Nanobody substitutions against a bacterial archease domain

A histidine on a helix anchors the site examined here, on a bacterial archease domain-containing protein. Around it lie aromatic side chains, glutamates and lysines. All structures and binding effects come from computer modelling, and none is measured.

Target sequence: MKSYKILDHTADIGIEVCGKTKKEALANTVEAMFDLIADSENISVVQEKHLTITGADTADMLINLLREALYLFHADAWLCKRCEILELNDEKVAARVFGEPYAAKKHQLKMEIKAVTYHTLKIERVEKGWRARVIFDV

Starting nanobody: QVQLQESGGGLVQPGGSLRLSCAASGSISSINRMGWYRQAPGKQRELVAAIYRAGILNYADSVKGRFTISRDNAKNTVYLQMNSLKPEDTAVYYCTAGLKGESVRYWGQGTQVTVSS

Predicted starting complex, target first:
């Protein structure tokens, strides 16, 4: 018997995502979030959408970008396959997202992501580029 | 502020059915996620079912195939059809609502469901 007990409680999921540039780290984080939701290999690029995001700093813009992309799924049943950051400055992120409408016959949902949290949210320069850390409420 | 009002709870025999309703009122235009949680005496609150504005669903394993959640966005009302009820389904059922980017922001007062002979 172990000296501790695992509580039967909803657990958060954290991811760590890297990119060679800050833009790539942001884009890769959006793509990783959607791979948690549904197998990315089953998502086709049929449509594109544009997102313009503001925030107080890069971390704030990252969470706002993730929240807006997640809302495309929650409100419009739209799955993102690929993300491209067009513009990133101190106040704005402009992004293109590519994907398609969710179809139950095509897409198997892997997990529910309820929200993107600020808990330990970070995006920082590292030795080989940039690293983002994000915790989702699942 | 959003207010949530549950109805439809009660006493039912095992194998029976109940339909819960929950109407949202107030500042409702931003409600994204609605759902039902339940809490039995001495247990933690647990998800039963949730539905997003686009109709994306999530069910607890213990209720799959027996419960059906549905949503009328025009009325901002969520329904839980509970079939093949078991004594283990006895609990207070809470309606919930979350805004964009949130899992749960608002809770209803709860409605008692009792499954007993």
């Amino acid at each position: 018997m172990k000296s501790y007990k695992i509580l039967d409680h909803t657990a958060d999921i954290g991811i760590e995502v890297c990119g060679k540039t800050k833009k790539e780290a942001l884009a890769n984080t959006v793509e990783a979030m959607f791979d948690l939701i549904a197998d990315s290999e089953n998502i086709s690029v049929v449509q594109e959408k544009h997102l313009t995001i503001t925030g107080a700093d890069t971390a704030d813009m990252l969470i706002n970008l993730l929240r807006e992309a997640l809302y495309l799924f929650h409100a419009d049943a739209w799955l993102c396959k690929r993300c491209e950051i067009l513009e990133l400055n101190d106040e704005k992120v402009a992004a293109r997202v590519f994907g398609e409408p969710y179809a139950a016959k095509k897409h198997q949902l892997k997990m529910e992501i309820k929200a993107v949290t600020y808990h330990t949210l970070k995006i920082e320069r590292v030795e080989k580029g940039w690293r983002a850390r994000v915790i989702f409420d699942v | 502020q959003v207010q949530l009002q549950e109805s439809g709870g009660g006493l039912v025999q095992p194998g029976g059915s109940l339909r819960l309703s929950c109407a949202a009122s107030g500042s409702i235009s931003s409600i994204n996620r609605m759902g039902w949680y339940r809490q039995a005496p001495g247990k933690q609150r647990e998800l039963v079912a949730a539905i997003y504005r686009a109709g994306i669903l999530n069910y607890a394993d213990s209720v799959k195939g027996r419960f059906t959640i549905s949503r009328d966005n025009a009325k901002n009302t969520v329904y839980l059809q509970m079939n093949s009820l078991k004594p283990e389904d006895t609990a207070v059922y809470y309606c919930t609502a979350g805004l964009k980017g949130e899992s749960v922001r608002y809770w209803g007062q709860g409605t008692q469901v009792t499954v007993s002979s």

Positions are counted sequentially along each chain, without an antibody numbering scheme. Every substitution is in the nanobody, and each candidate is compared with the parent sequence, the best design up to that point.

What follows from Y to R at position 52? This CDR2 tyrosine rests against target H74 and E112 and hydrogen-bonds to the latter.

Result: Predicted affinity falls sharply, and no reliable binding arrangement emerges. Arginine could pair with a glutamate, but probably cannot replace the ring's fit against H74.

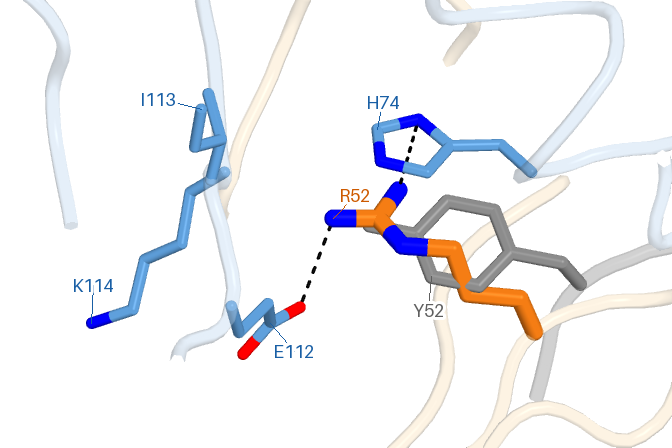
Y to R at position 52 near target H74 and E112, with the old side chain gray, the new one orange and target residues blue. Each close-up shows one of several predicted models, with close polar atoms joined by dashes; the text goes by what most predictions agree on, which may be fewer bonds.

How does a candidate fare with R to L at position 53, A to L at 54 and G to T at 101? In CDR2, R53 hydrogen-bonds to target Y71, while A54 nestles against target A75, D76 and A77 and forms a backbone hydrogen bond with H74. G101 in CDR3 grazes target A115.

Result: The combination is computed to be highly unfavorable, leaving the binding geometry uncertain. Leucine may crowd the space around position 54, though any of the three could be responsible.

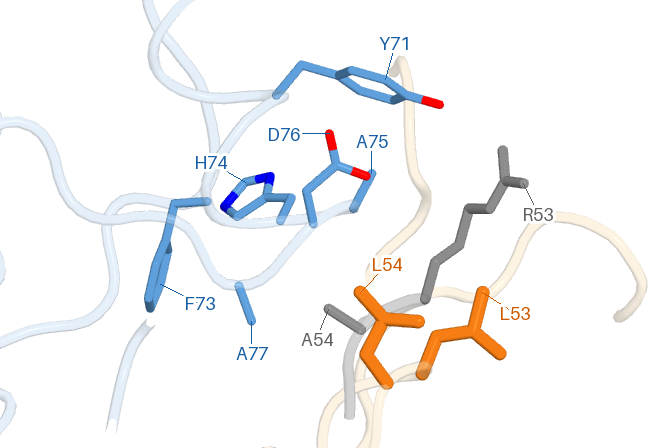
A to L at position 54 and R to L at 53, with target Y71 and F73 through A77.

Suppose A to L at position 54 comes with N to K at 32 and R to S at 53? Besides the CDR2 contacts just described, this affects N32 in CDR1, which touches target Y71 and H74 and hydrogen-bonds to the histidine.

Result: These substitutions are predicted to destabilize the complex greatly, with no dependable placement of the nanobody. Crowding at 54 again fits, but so does the loss of hydrogen bonds.

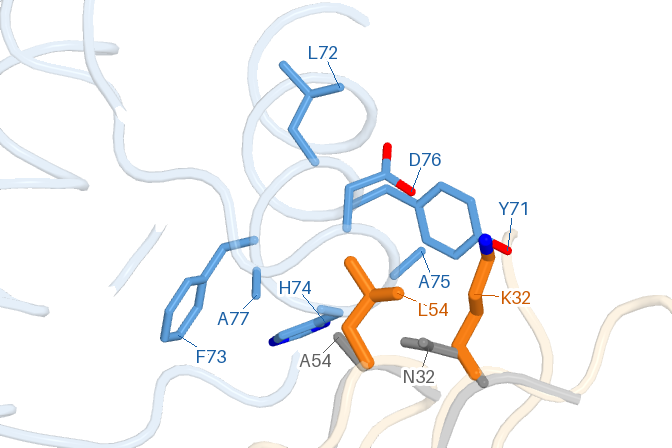
A to L at position 54 and N to K at 32, overlaid on the parent pose beside target Y71 through A77.

What about R to A at position 33, K to Y at 100 and E to D at 102? R33 in CDR1 forms a salt bridge with target E112 and lies against the like-charged K114. In CDR3, K100 pairs with target E68 and leans on Y71, while the nanobody's E102 only brushes target K114 and A115.

Result: The set is predicted to be severely deleterious, and the model cannot settle on a pose. Removing two salt bridges is a plausible cause.

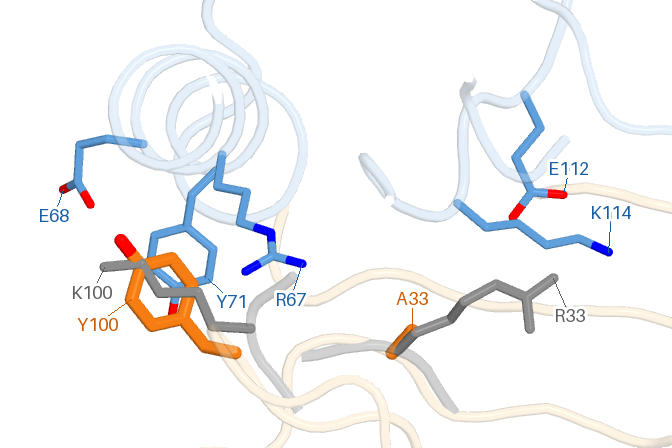
K to Y at position 100 and R to A at 33, overlaid on the parent pose near target E68, Y71, E112 and K114.

How does Y to E at position 52 compare with the tyrosine that contacts target H74 and E112?

Result: Predicted affinity drops steeply, without a trustworthy pose. Glutamate may repel E112, but since both charges fare badly here, the missing ring is the likelier shared explanation.

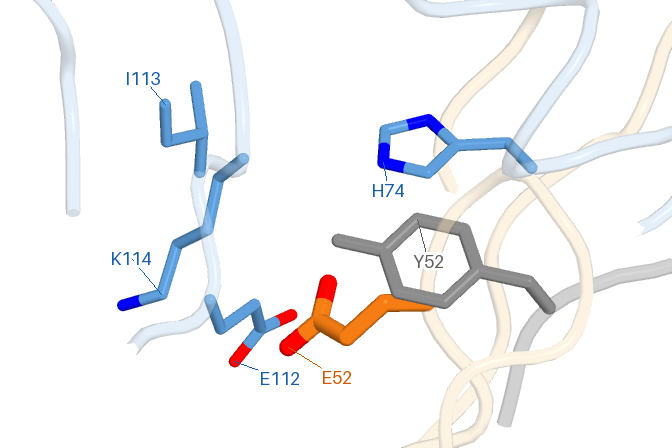
Y to E at position 52, overlaid on the parent pose near target H74 and E112.

What does K to Y at position 100 do alone, replacing the lysine that meets target E68 and Y71?

Result: It is computed to be unfavorable. The tyrosine touches target Y71 and A75, but the salt bridge disappears and nanobody N32 loses contact with Y71. The added packing apparently does not repay these losses.

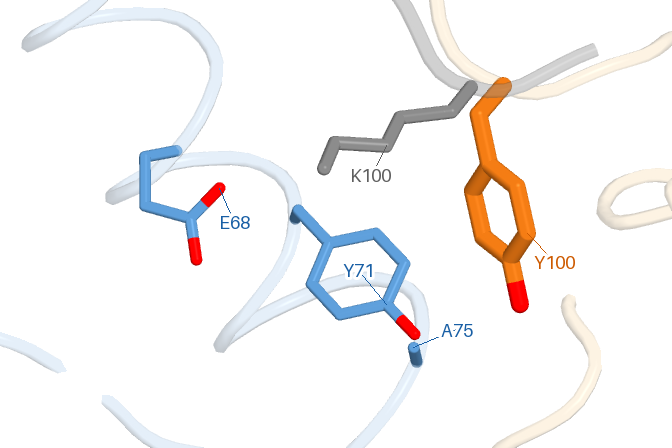
K to Y at position 100, with target E68, Y71 and A75.

And K to M at position 100, which puts a similarly slender side chain beside target E68 and Y71?

Result: A large fall in affinity is predicted, and the pose becomes uncertain. Methionine mimics lysine's hydrocarbon stem without its charge, suggesting that the pairing with E68 matters.

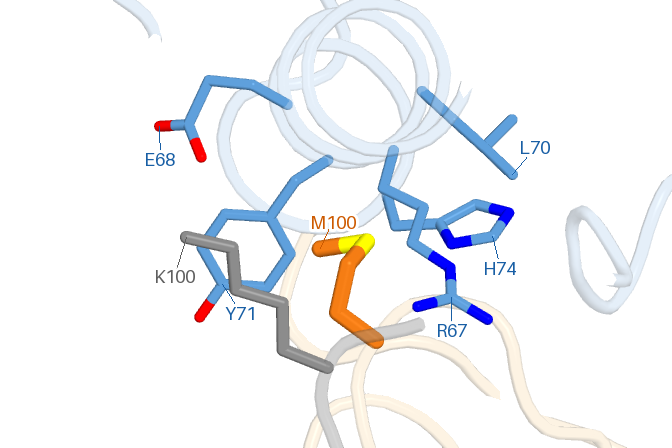
K to M at position 100, overlaid on the parent pose near target E68 and Y71.

What happens with K to R at position 100 plus S to L at 103? The lysine pairs with target E68, and S103 in CDR3 touches target K114 and hydrogen-bonds to D137.

Result: The pair is predicted to be strongly destabilizing, with no convincing complex. Arginine preserves the charge, so suspicion falls on the leucine, although this candidate cannot separate them.

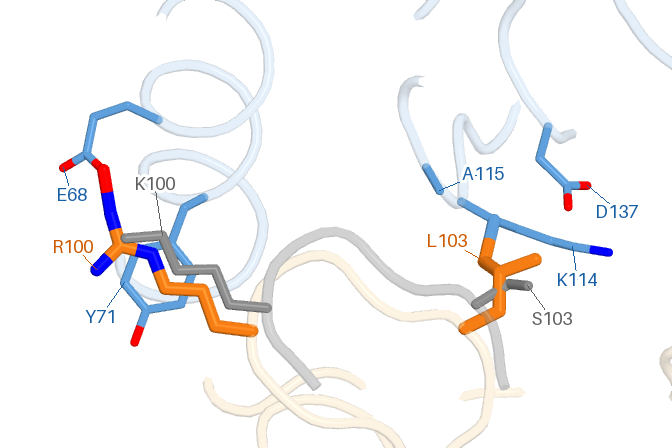
S to L at position 103 and K to R at 100, with target E68, Y71, K114 and D137.

How do I to V at position 56 and K to F at 100 act together? I56 in CDR2 fills a hydrophobic patch formed by target F73, A77 and Y102, while K100 supplies the bridge to target E68.

Result: Predicted affinity plunges, and no pose is well supported. The lost charge could suffice, so valine's own effect remains unknown.

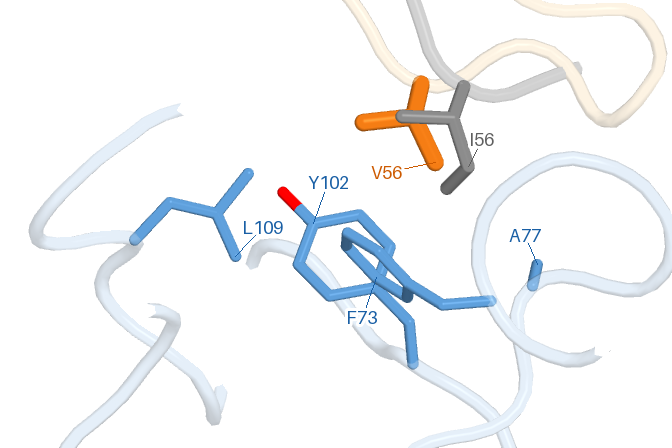
I to V at position 56, with target F73, A77, Y102 and L109.

Consider R to Y at position 53, I to W at 56 and S to N at 103. What comes of changing the partners of target Y71, the F73 patch and D137, respectively?

Result: This candidate is computed to be very unfavorable and lacks a reliable pose. Tryptophan may be too bulky for the patch, but it is not tested alone.

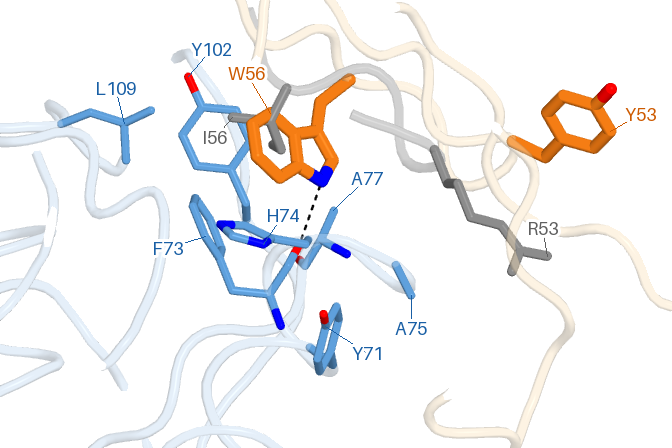
I to W at position 56 and R to Y at 53, with target Y71, F73, A77 and Y102.

What is the effect of R to K at position 53 with K to R at 100? Both original residues contact target Y71, and K100 also pairs with E68.

Result: Predicted affinity rises, and this becomes the parent sequence. K53 keeps the hydrogen bond to target Y71 and adds contact with A75, while R100 retains the salt bridge and packing. The gain may reflect a better fit with charges preserved, and could come from either substitution.

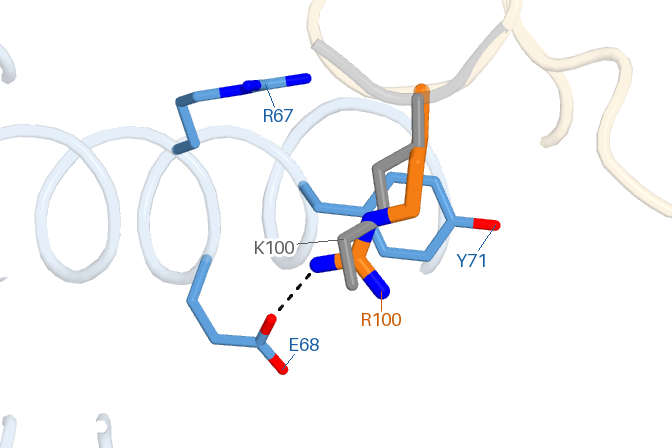
K to R at position 100, with target R67, E68 and Y71.

What about N to K at position 58, where the CDR2 asparagine touches and hydrogen-bonds to target E112?

Result: The substitution is predicted to be beneficial and is carried forward. Lysine still touches E112 but loses the hydrogen bond, so the contacts alone do not explain the gain. General attraction to the glutamate may contribute.

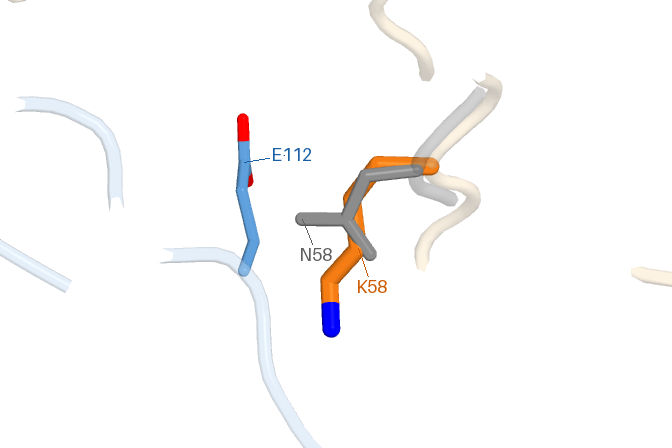
N to K at position 58, beside target E112.

How does S to L at position 103 fare by itself, replacing the serine next to target K114 and D137?

Result: It is predicted to be highly deleterious, leaving the nanobody's placement unresolved. In this parent sequence, leucine apparently offers too little in exchange for the hydrogen bond to D137.

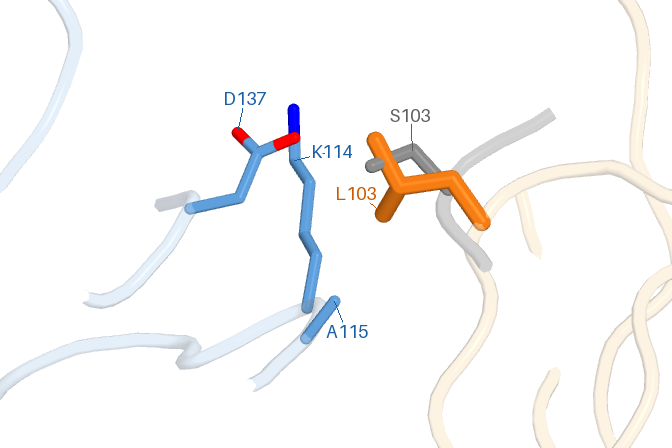
S to L at position 103, with target K114, A115 and D137.

What does R to Y at position 100 do, now that arginine holds the contacts with target E68 and Y71?

Result: Predicted affinity falls a long way, and no credible pose remains. As with the other uncharged residues here, the absent salt bridge is the likely reason.

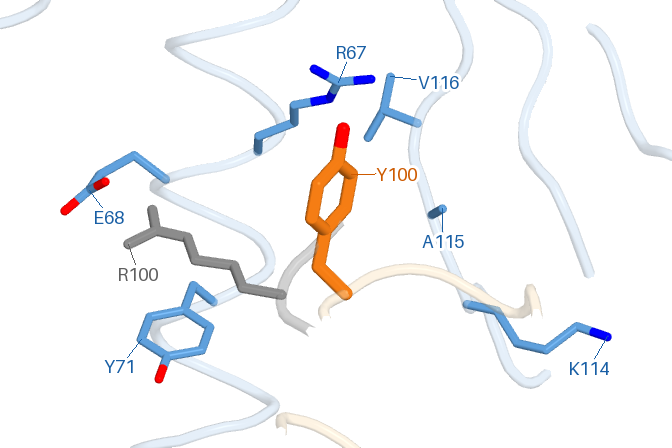
R to Y at position 100, overlaid on the parent pose near target E68 and Y71.

What comes of N to I at position 32, K to R at 58 and S to L at 103? N32 meets target Y71 and H74, K58 touches target E112, and S103 contacts target K114 and D137.

Result: Together they are predicted to stabilize the complex, and all three enter the parent sequence. I32 keeps both neighbors without the hydrogen bond, R58 adds a hydrogen bond to the backbone of target K110, and L103 lies against target H74 and K114. Nanobody R33 no longer presses against K114, and Y52 packs less on E112. Leucine's effect evidently depends on context, perhaps because I32 and L103 together give H74 a nonpolar surround.

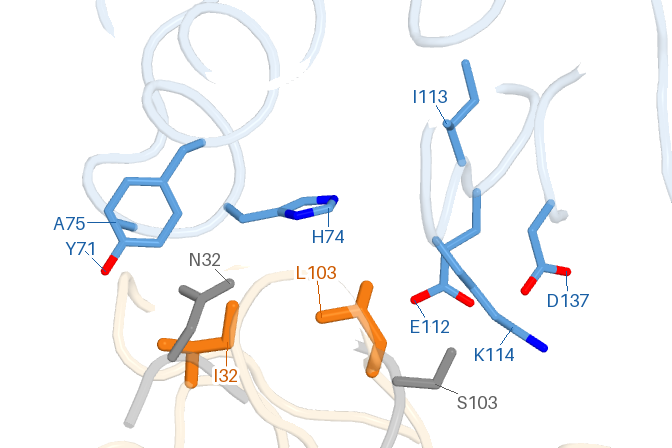
S to L at position 103 and N to I at 32, with target Y71, H74, K114 and D137.

How does the complex respond to I to T at position 32, R to S at 33 and Y to R at 52? I32 contacts target Y71 and H74, R33 pairs with target E112, and Y52 spans H74 and E112.

Result: The trio is computed to be strongly unfavorable, with no dependable pose. Arginine at 52 is already costly alone, and losing the salt bridge from 33 may add to that.

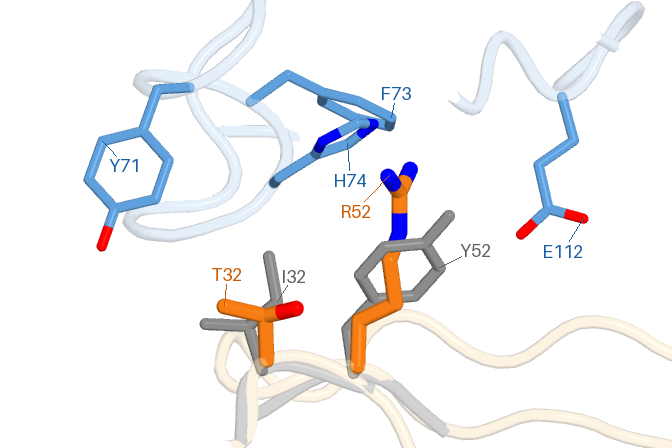
Y to R at position 52 and I to T at 32, overlaid on the parent pose near target Y71, H74 and E112.

What follows from L to N at position 103, where leucine rests on target H74 and K114?

Result: Predicted affinity falls. Asparagine touches target K114 and D137 but not H74. Nanobody I32 gains contact with target A75, while R33 again lies against K114. Lost packing and renewed charge repulsion probably both count.

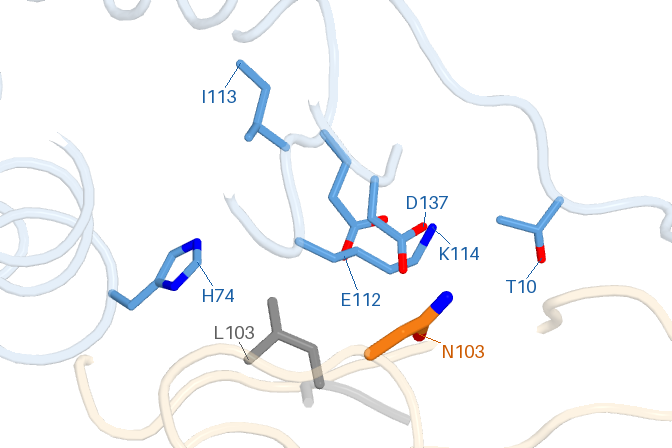
L to N at position 103, with target H74, K114 and D137.

The best design overall carries I32, K53, R58, R100 and L103. Its predicted binding is far better than the starting nanobody's, and its interface is modelled with confidence.

Final sequence: QVQLQESGGGLVQPGGSLRLSCAASGSISSIIRMGWYRQAPGKQRELVAAIYKAGILRYADSVKGRFTISRDNAKNTVYLQMNSLKPEDTAVYYCTAGLRGELVRYWGQGTQVTVSS

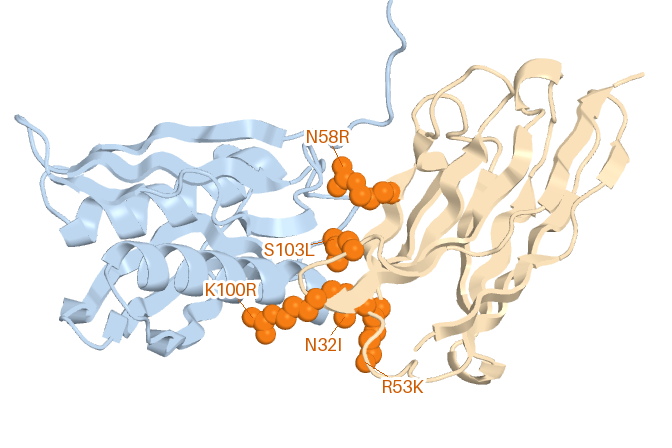
The final complex, with the target pale blue, the nanobody pale orange and side chains that differ from the start as orange spheres.

For this target, the predictions favor a positive side chain at nanobody position 100 to pair with target E68, and tyrosine at 52 to span target H74 and E112. They favor a long basic residue at 58 near E112, with R33 keeping its salt bridge to that glutamate while staying clear of target K114. Isoleucine at 32 and leucine at 103 pack on H74, but that leucine is favored only in the company of I32 and R58.

Small A54 against target A75 through A77 and hydrophobic I56 against the F73 patch complete the interface, though neither is varied alone. The predictions argue most clearly against uncharged residues at 100, charged replacements at 52, and assuming that a substitution behaves the same way in every parent sequence.